Reworking a minibinder against a DUF721 domain-containing protein

A tryptophan stands out among the leucines, isoleucines and charged residues of the mostly helical site on this target, a DUF721 domain-containing protein from unclassified Bacteroidota (the sequence may cover just one domain). All the structures and effects described here were computed, and none was measured.

Target: MINKETDKPLKAVIEELLRIYGWKDHIDAVRLMEGWEKAVGKIVAKHTSKLEVRNGILYATFDSSVIRSEVHLVRTRLVKELNKRLGRDLIHELVLF

Starting binder, 63 residues in three helices: SSSEMTNFLFNLIKEQSAQGEPRARLIMYLNRRLVAATDKKEKARLLKALKGQAAEFIKRVMQ

Modelled complex:
Amino acid sequence: MINKETDKPLKAVIEELLRIYGWKDHIDAVRLMEGWEKAVGKIVAKHTSKLEVRNGILYATFDSSVIRSEVHLVRTRLVKELNKRLGRDLIHELVLF
Amino acid sequence: SSSEMTNFLFNLIKEQSAQGEPRARLIMYLNRRLVAATDKKEKARLLKALKGQAAEFIKRVMQ
């Protein structure tokens, strides 16, 4: 993602703060993206255009209604598998777009 | 990715600033001042203030 010049100071500060405070009380975004691909497979991951966690809810956006419908059918299993891969119970609900 | 979290928090601050939230407005103001500053001492002072305000904002979000 390309940053505008006027955005750089604040974005740099945010990056530094996230590094200093770690991810002790928040999901490691890198581990989440890796865990997602392993849980849903490469094809579904390729069609996942956005993945975001807020307040224990994982929001996944897809560019294919067929893929979204397939993921809907296995939502409960995915939540359990993702939490297992993350090493703690951080996600309690999966919302699909 | 850590880049996605940075962009999420950045956009959240911008949105709350547009909605009038005082801390978010101050963060965006300090960022604009830092972008415009040329004096090294002024830049250092603005950066310190920006870090403090952003840290408090992010701590509340991470709760």
């Amino acid at each position: 993602m390309i940053n505008k010049e006027t955005d750089k100071p604040l974005k740099a500060v945010i990056e530094e703060l996230l590094r200093i405070y770690g991810w002790k009380d928040h999901i490691d975004a890198v581990r989440l993206m890796e865990g997602w691909e392993k849980a849903v497979g490469k094809i579904v991951a390729k069609h996942t255009s956005k993945l975001e966690v807020r307040n224990g809810i994982l929001y996944a956006t897809f560019d294919s209604s067929v893929i979204r419908s397939e993921v809907h059918l296995v939502r409960t299993r995915l939540v359990k598998e993702l939490n297992k891969r993350l090493g703690r119970d951080l996600i309690h609900e999966l919302v699909l777009f | 990715s850590s880049s996605e979290m940075t962009n999420f928090l950045f956009n959240l601050i911008k949105e709350q600033s547009a909605q009038g939230e005082p801390r978010a407005r101050l963060i965006m103001y300090l960022n604009r001042r830092l972008v415009a500053a040329t004096d090294k001492k002024e830049k250092a002072r603005l950066l310190k203030a920006l870090k403090g305000q952003a840290a408090e904002f992010i701590k509340r979000v991470m709760q």

In the starting model, the binder's first helix lay along target L10, K11, I14 and L18. Its second covered T6, P9 and L10, and its third ran from V13 and L17 to W23. Each change below was made to the binder, on the best design so far.

The first mutant was F10->Y, in helix 1, where the phenylalanine rested against target D7, L10 and K11. Predicted affinity stayed about the same. Tyrosine kept those contacts and added a hydrogen bond to D7, which may only have replaced bonds to water.

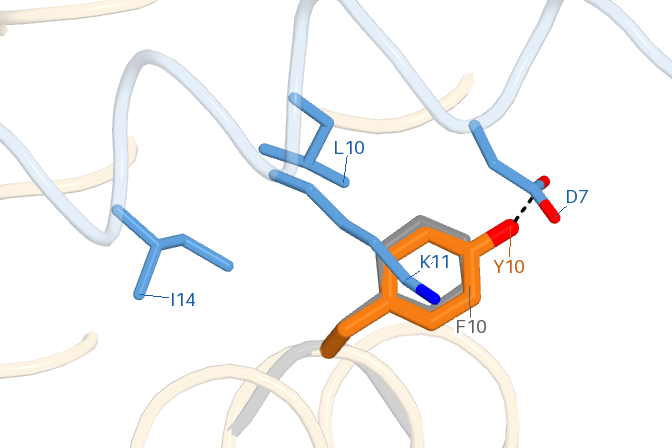
Binder F10->Y beside target D7, L10, K11 and I14, with the old side chain gray, the new one orange and target residues blue. Only one of the repeated predictions is pictured each time, with dashes for its possible hydrogen bonds; the text follows the consensus of the predictions, so the two can differ.

Next came S1->E at the binder's tip, F8->M in helix 1 and K59->E in helix 3. None of the old residues had steady contact with the target. The prediction was essentially unchanged. E59 now touched target W23, and binder T6 gained a hydrogen bond to target E15, but the set brought no net benefit and was dropped.

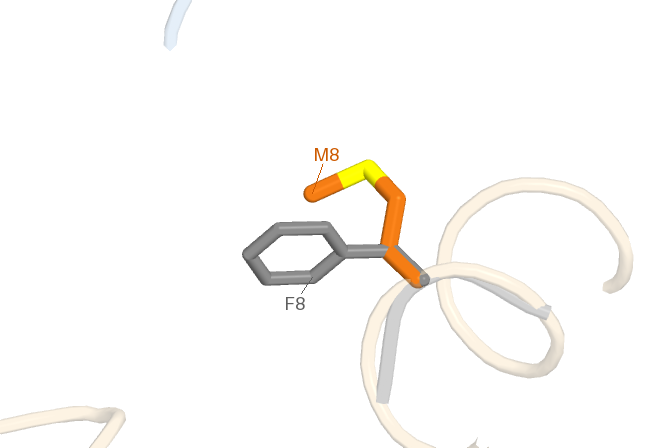
Binder F8->M, with no target residue close enough to draw.

N7->L replaced a helix 1 asparagine that hydrogen-bonded to target K11. This mutant came out level in the prediction. Leucine cannot make that bond and only grazed K11, so the bond was probably worth little.

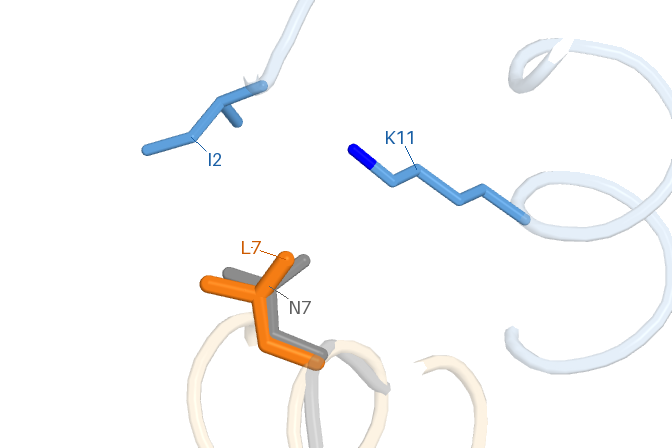
Binder N7->L with target I2 and K11.

In helix 2, I27->Y changed a side chain that leaned on target L10. The mutant was expected to be a weaker binder. It could not be placed reliably on the target, so its contacts were unknown. A long ring with a polar tip may have fitted poorly where a compact hydrocarbon had met the leucine.

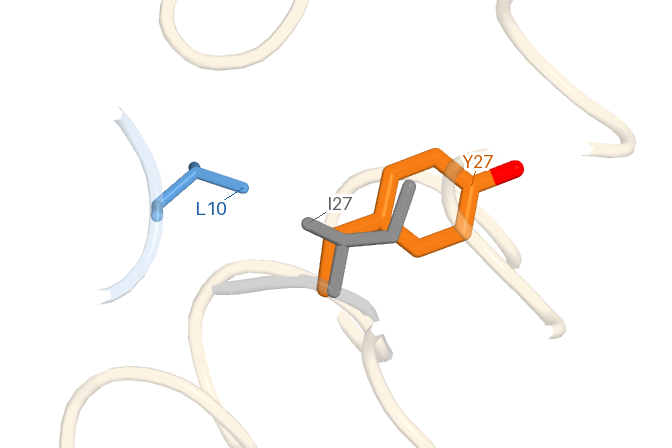
Binder I27->Y near target L10, overlaid on the earlier pose.

Further along that helix, L34->I moved the branch point of a side chain touching target P9. Predicted affinity hardly shifted. Isoleucine still met P9, and binder N31 now reached it too. The proline's nonpolar ring seemed to accept either shape.

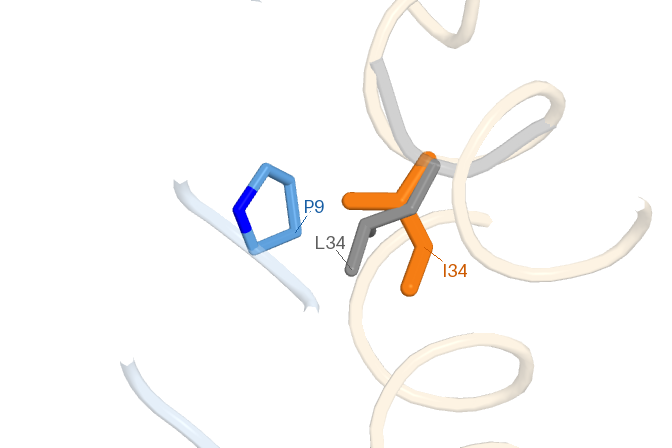
Binder L34->I next to target P9.

L9->F put a ring in place of the helix 1 leucine that contacted target I14 and L18. It came out neither ahead nor behind in the prediction. Phenylalanine touched the same residues, suggesting that this greasy patch had room for extra bulk but did not reward it.

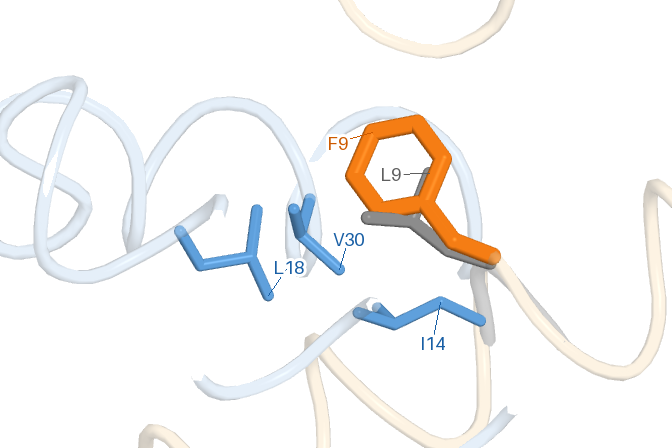
Binder L9->F with target I14, L18 and V30.

T6->K altered the helix 1 threonine nestled against target K11, I14 and E15. Expected binding was much as before. The lysine still lay against K11 and I14, but it lost E15 and formed no salt bridge, and binder N7 lost its hydrogen bond to K11. Those losses apparently mattered little, and the starting design remained the best design so far.

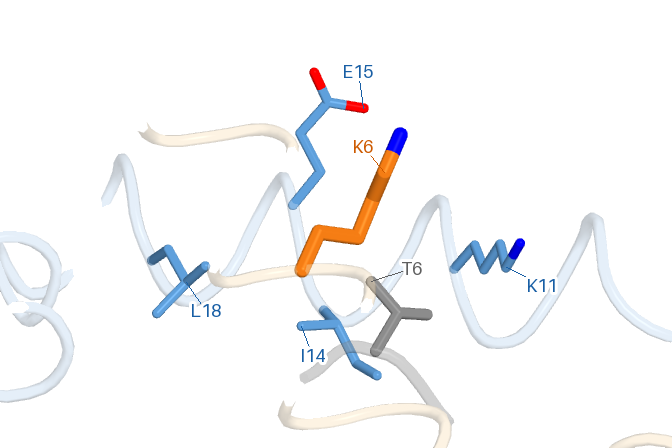
Binder T6->K among target K11, I14, E15 and L18.

Another mutant combined T6->V, N31->Q and A54->V, one in each helix. Binder T6 had touched target K11, I14 and E15. N31 had lain against target L10 and hydrogen-bonded to the backbone of target T6 and L10, while A54 had only brushed V13 and L17. Predicted affinity was higher, and all three changes were carried forward.

V6 kept the threonine's contacts with a methyl in place of the hydroxyl, Q31 kept the backbone bonds and also reached D7, and V54 made fuller contact with V13 and L17. Binder M5 moved from target L18 to K24 and D28, and binder F8 met target R31. Closer nonpolar packing was a plausible cause, but no single change could be credited.

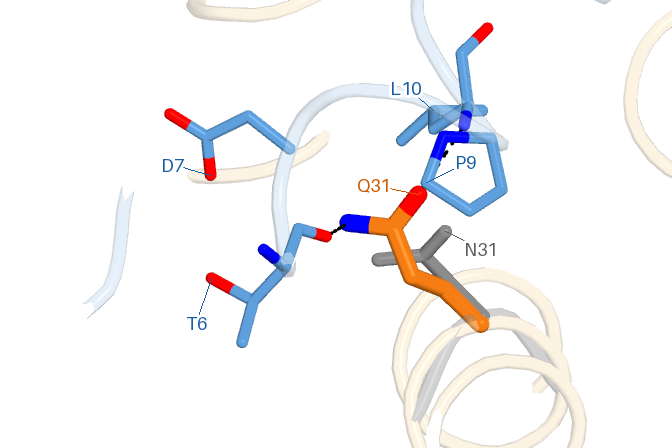
Binder N31->Q with target T6, D7, P9 and L10.

E4->N in helix 1 was then tried with L50->I and A55->G in helix 3. In the new best design, E4 formed a salt bridge with target R31, L50 touched L10 and V13, and A55 touched L17. The mutant fell far behind in the prediction and had no trustworthy placement. Losing the charge, reshaping the leucine or loosening the helix with glycine could each have contributed.

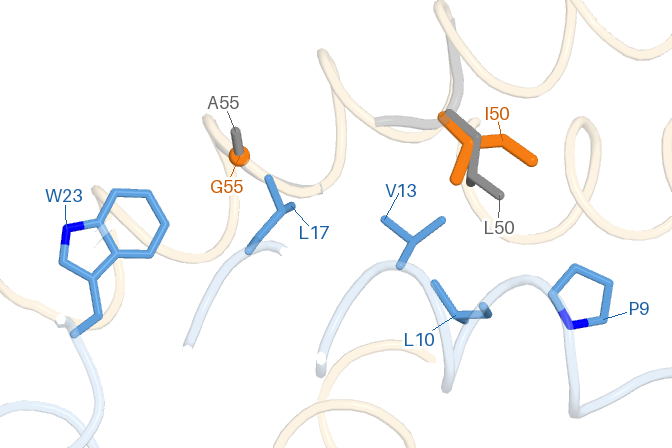
Binder L50->I and A55->G near target P9, L10, V13, L17 and W23, overlaid on the earlier pose.

L9->H returned to the helix 1 leucine, which by now touched target I27 as well as I14 and L18. A much weaker binder was predicted, and the model gave no dependable arrangement of the complex. Since phenylalanine had been tolerated earlier, polarity was a likelier problem than size. Histidine's ring nitrogens would have found no hydrogen-bond partners among those hydrocarbon side chains.

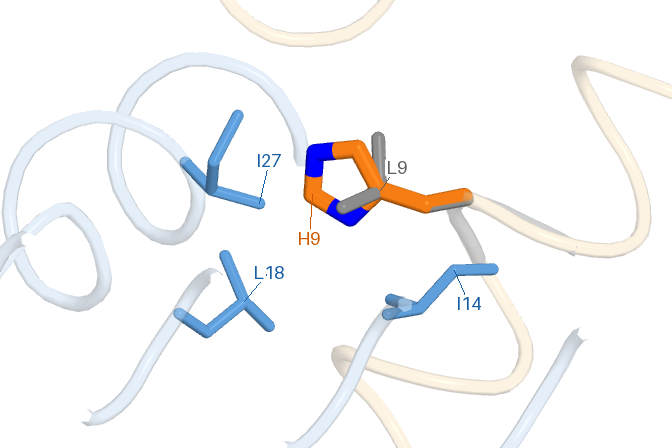
Binder L9->H near target I14, L18 and I27, overlaid on the earlier pose.

At the end of helix 3, M62->F replaced a methionine that lay against target W23, H26 and I27 and hydrogen-bonded to H26 through its backbone. Predicted affinity dropped sharply, and the binder's position became uncertain. Aromatic neighbors can make a ring look attractive, but this corner may have needed methionine's slim, flexible chain.

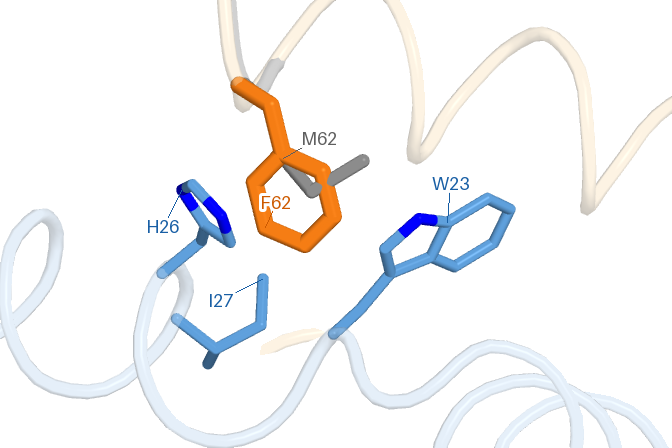
Binder M62->F with target W23, H26 and I27.

E4->H and N7->R in helix 1 came together with V61->A in helix 3. The old residues had supplied, in that order, the salt bridge to target R31, the hydrogen bond to K11 and a contact with V30. This mutant was expected to be a far weaker binder, and no reliable complex emerged. Arginine may have been repelled by K11, and alanine offered less nonpolar surface. Both mutants that removed E4 had fared badly, but each carried other changes, so its role remained unproven.

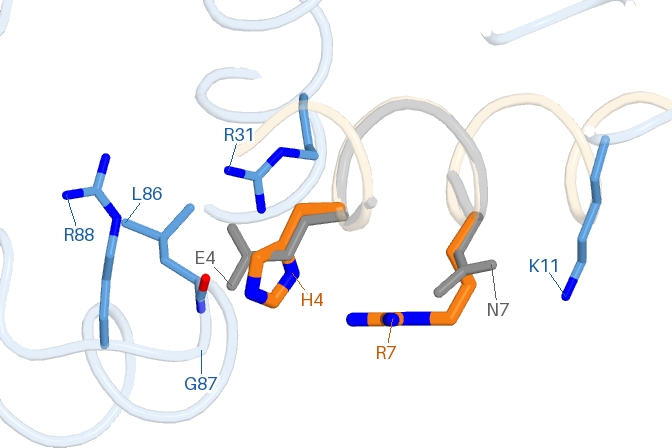
Binder E4->H and N7->R near target K11, R31, L86, G87 and R88, overlaid on the earlier pose.

L12->K put a charge on helix 1 where the leucine had no lasting contact with the target. It came out ahead in the prediction and became the best design so far. The lysine formed a salt bridge with target E34, and binder F8 gained contact with target I27. The likely benefit was that a nonpolar side chain with no partner on the target gave way to one that could reach an opposite charge.

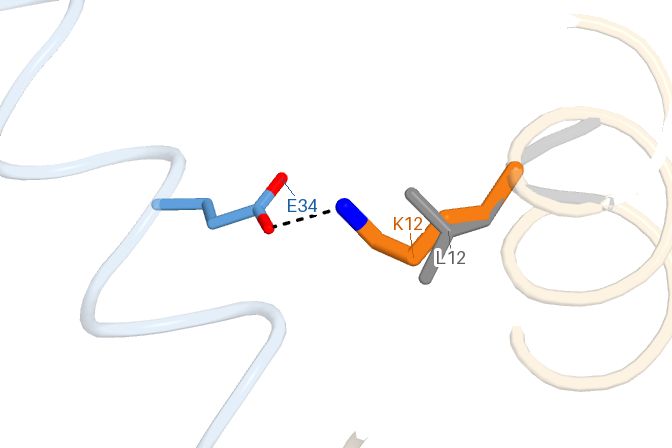
Binder L12->K with target E34.

L9->V shortened the leucine facing target I14, L18 and I27. The mutant was expected to be a stronger binder, and the change was kept. Valine held on to I14 and I27 but gave up L18, which binder I58 picked up. Binder F10 gained target I14 and binder V61 gained target I27, although F8 lost it. Alongside the phenylalanine and histidine results, this suggested that the position needed to be nonpolar, and that a smaller side chain let its neighbors settle closer.

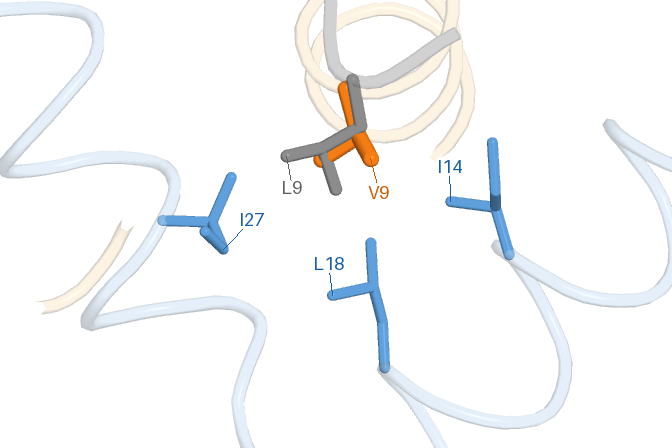
Binder L9->V with target I14, L18 and I27.

Q19->N trimmed one methylene from a helix 1 glutamine that had no consistent contact with the target. Predicted affinity was much lower. Asparagine made no steady contact either, yet binder I58 lost target L17, L18 and I27. Local contacts did not explain this. Asparagine is less suited to helices than glutamine, so a disturbance of the binder's own fold was one possibility.

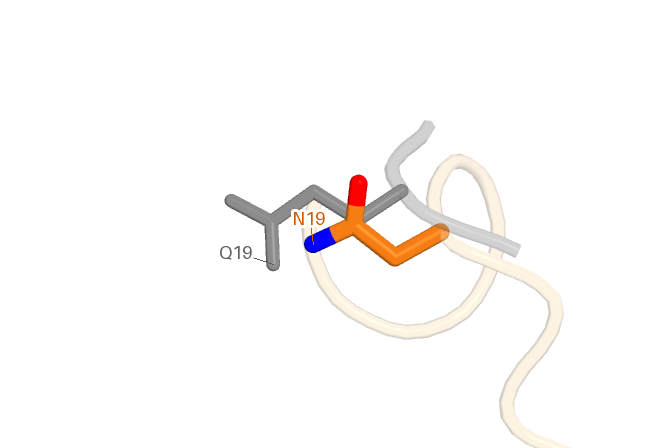
Binder Q19->N, with no target residue near enough to show.

S2->F in helix 1 was combined with L50->F and V54->M in helix 3. S2 had hydrogen-bonded to target K24, L50 had touched V13, and V54 had touched V13 and L17. The mutant came out far behind in the prediction, with its placement unresolved. Larger side chains may have crowded V13, and phenylalanine could not have made the serine's bond, but these effects could not be separated.

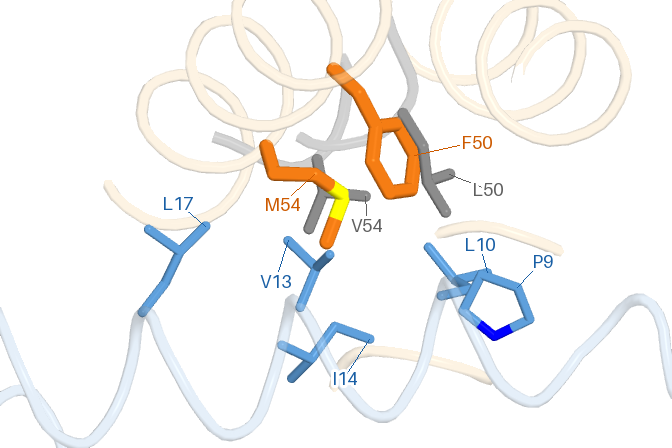
Binder V54->M and L50->F with target P9, L10, V13, I14 and L17.

The best design overall carried T6->V, L9->V, L12->K, N31->Q and A54->V. Its predicted affinity was far higher than that of the starting design, and its interface was modelled with confidence.

Final binder: SSSEMVNFVFNKIKEQSAQGEPRARLIMYLQRRLVAATDKKEKARLLKALKGQVAEFIKRVMQ

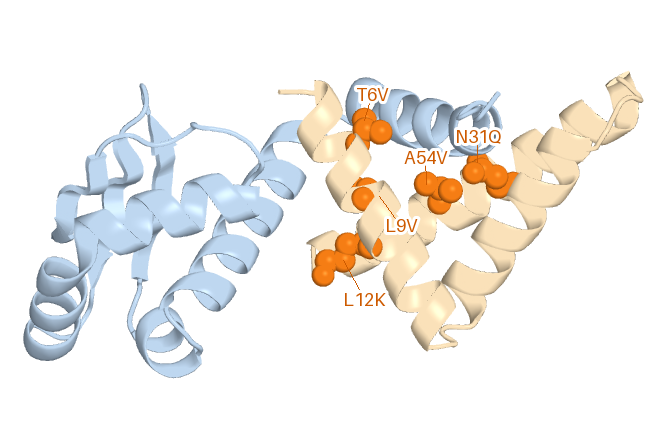
The whole final complex, with the target pale blue, the binder pale orange and the side chains that differ from the start as orange spheres.

Taken together, the predictions favored nonpolar side chains of modest size over the target's hydrophobic face. That meant binder V6 and V9 against target I14, binder I27 against L10, and L50 and V54 against V13, with I58 spanning target L17, L18, W23 and I27 and the flexible M62 beside W23 and H26. Binder position 10, over target L10 and K11, accepted phenylalanine or tyrosine, and position 34, over P9, accepted leucine or isoleucine.

Around that core, the predictions favored a lysine at binder position 12 to pair with target E34. The best design also had Q31 bonding to the backbone of target T6 and L10, and E4 pairing with R31 and R88, though neither was tested alone. The changes to avoid, by the same predictions, were histidine at binder position 9, tyrosine at 27, phenylalanine at 62 and asparagine at 19, even though that last position made no steady contact with the target.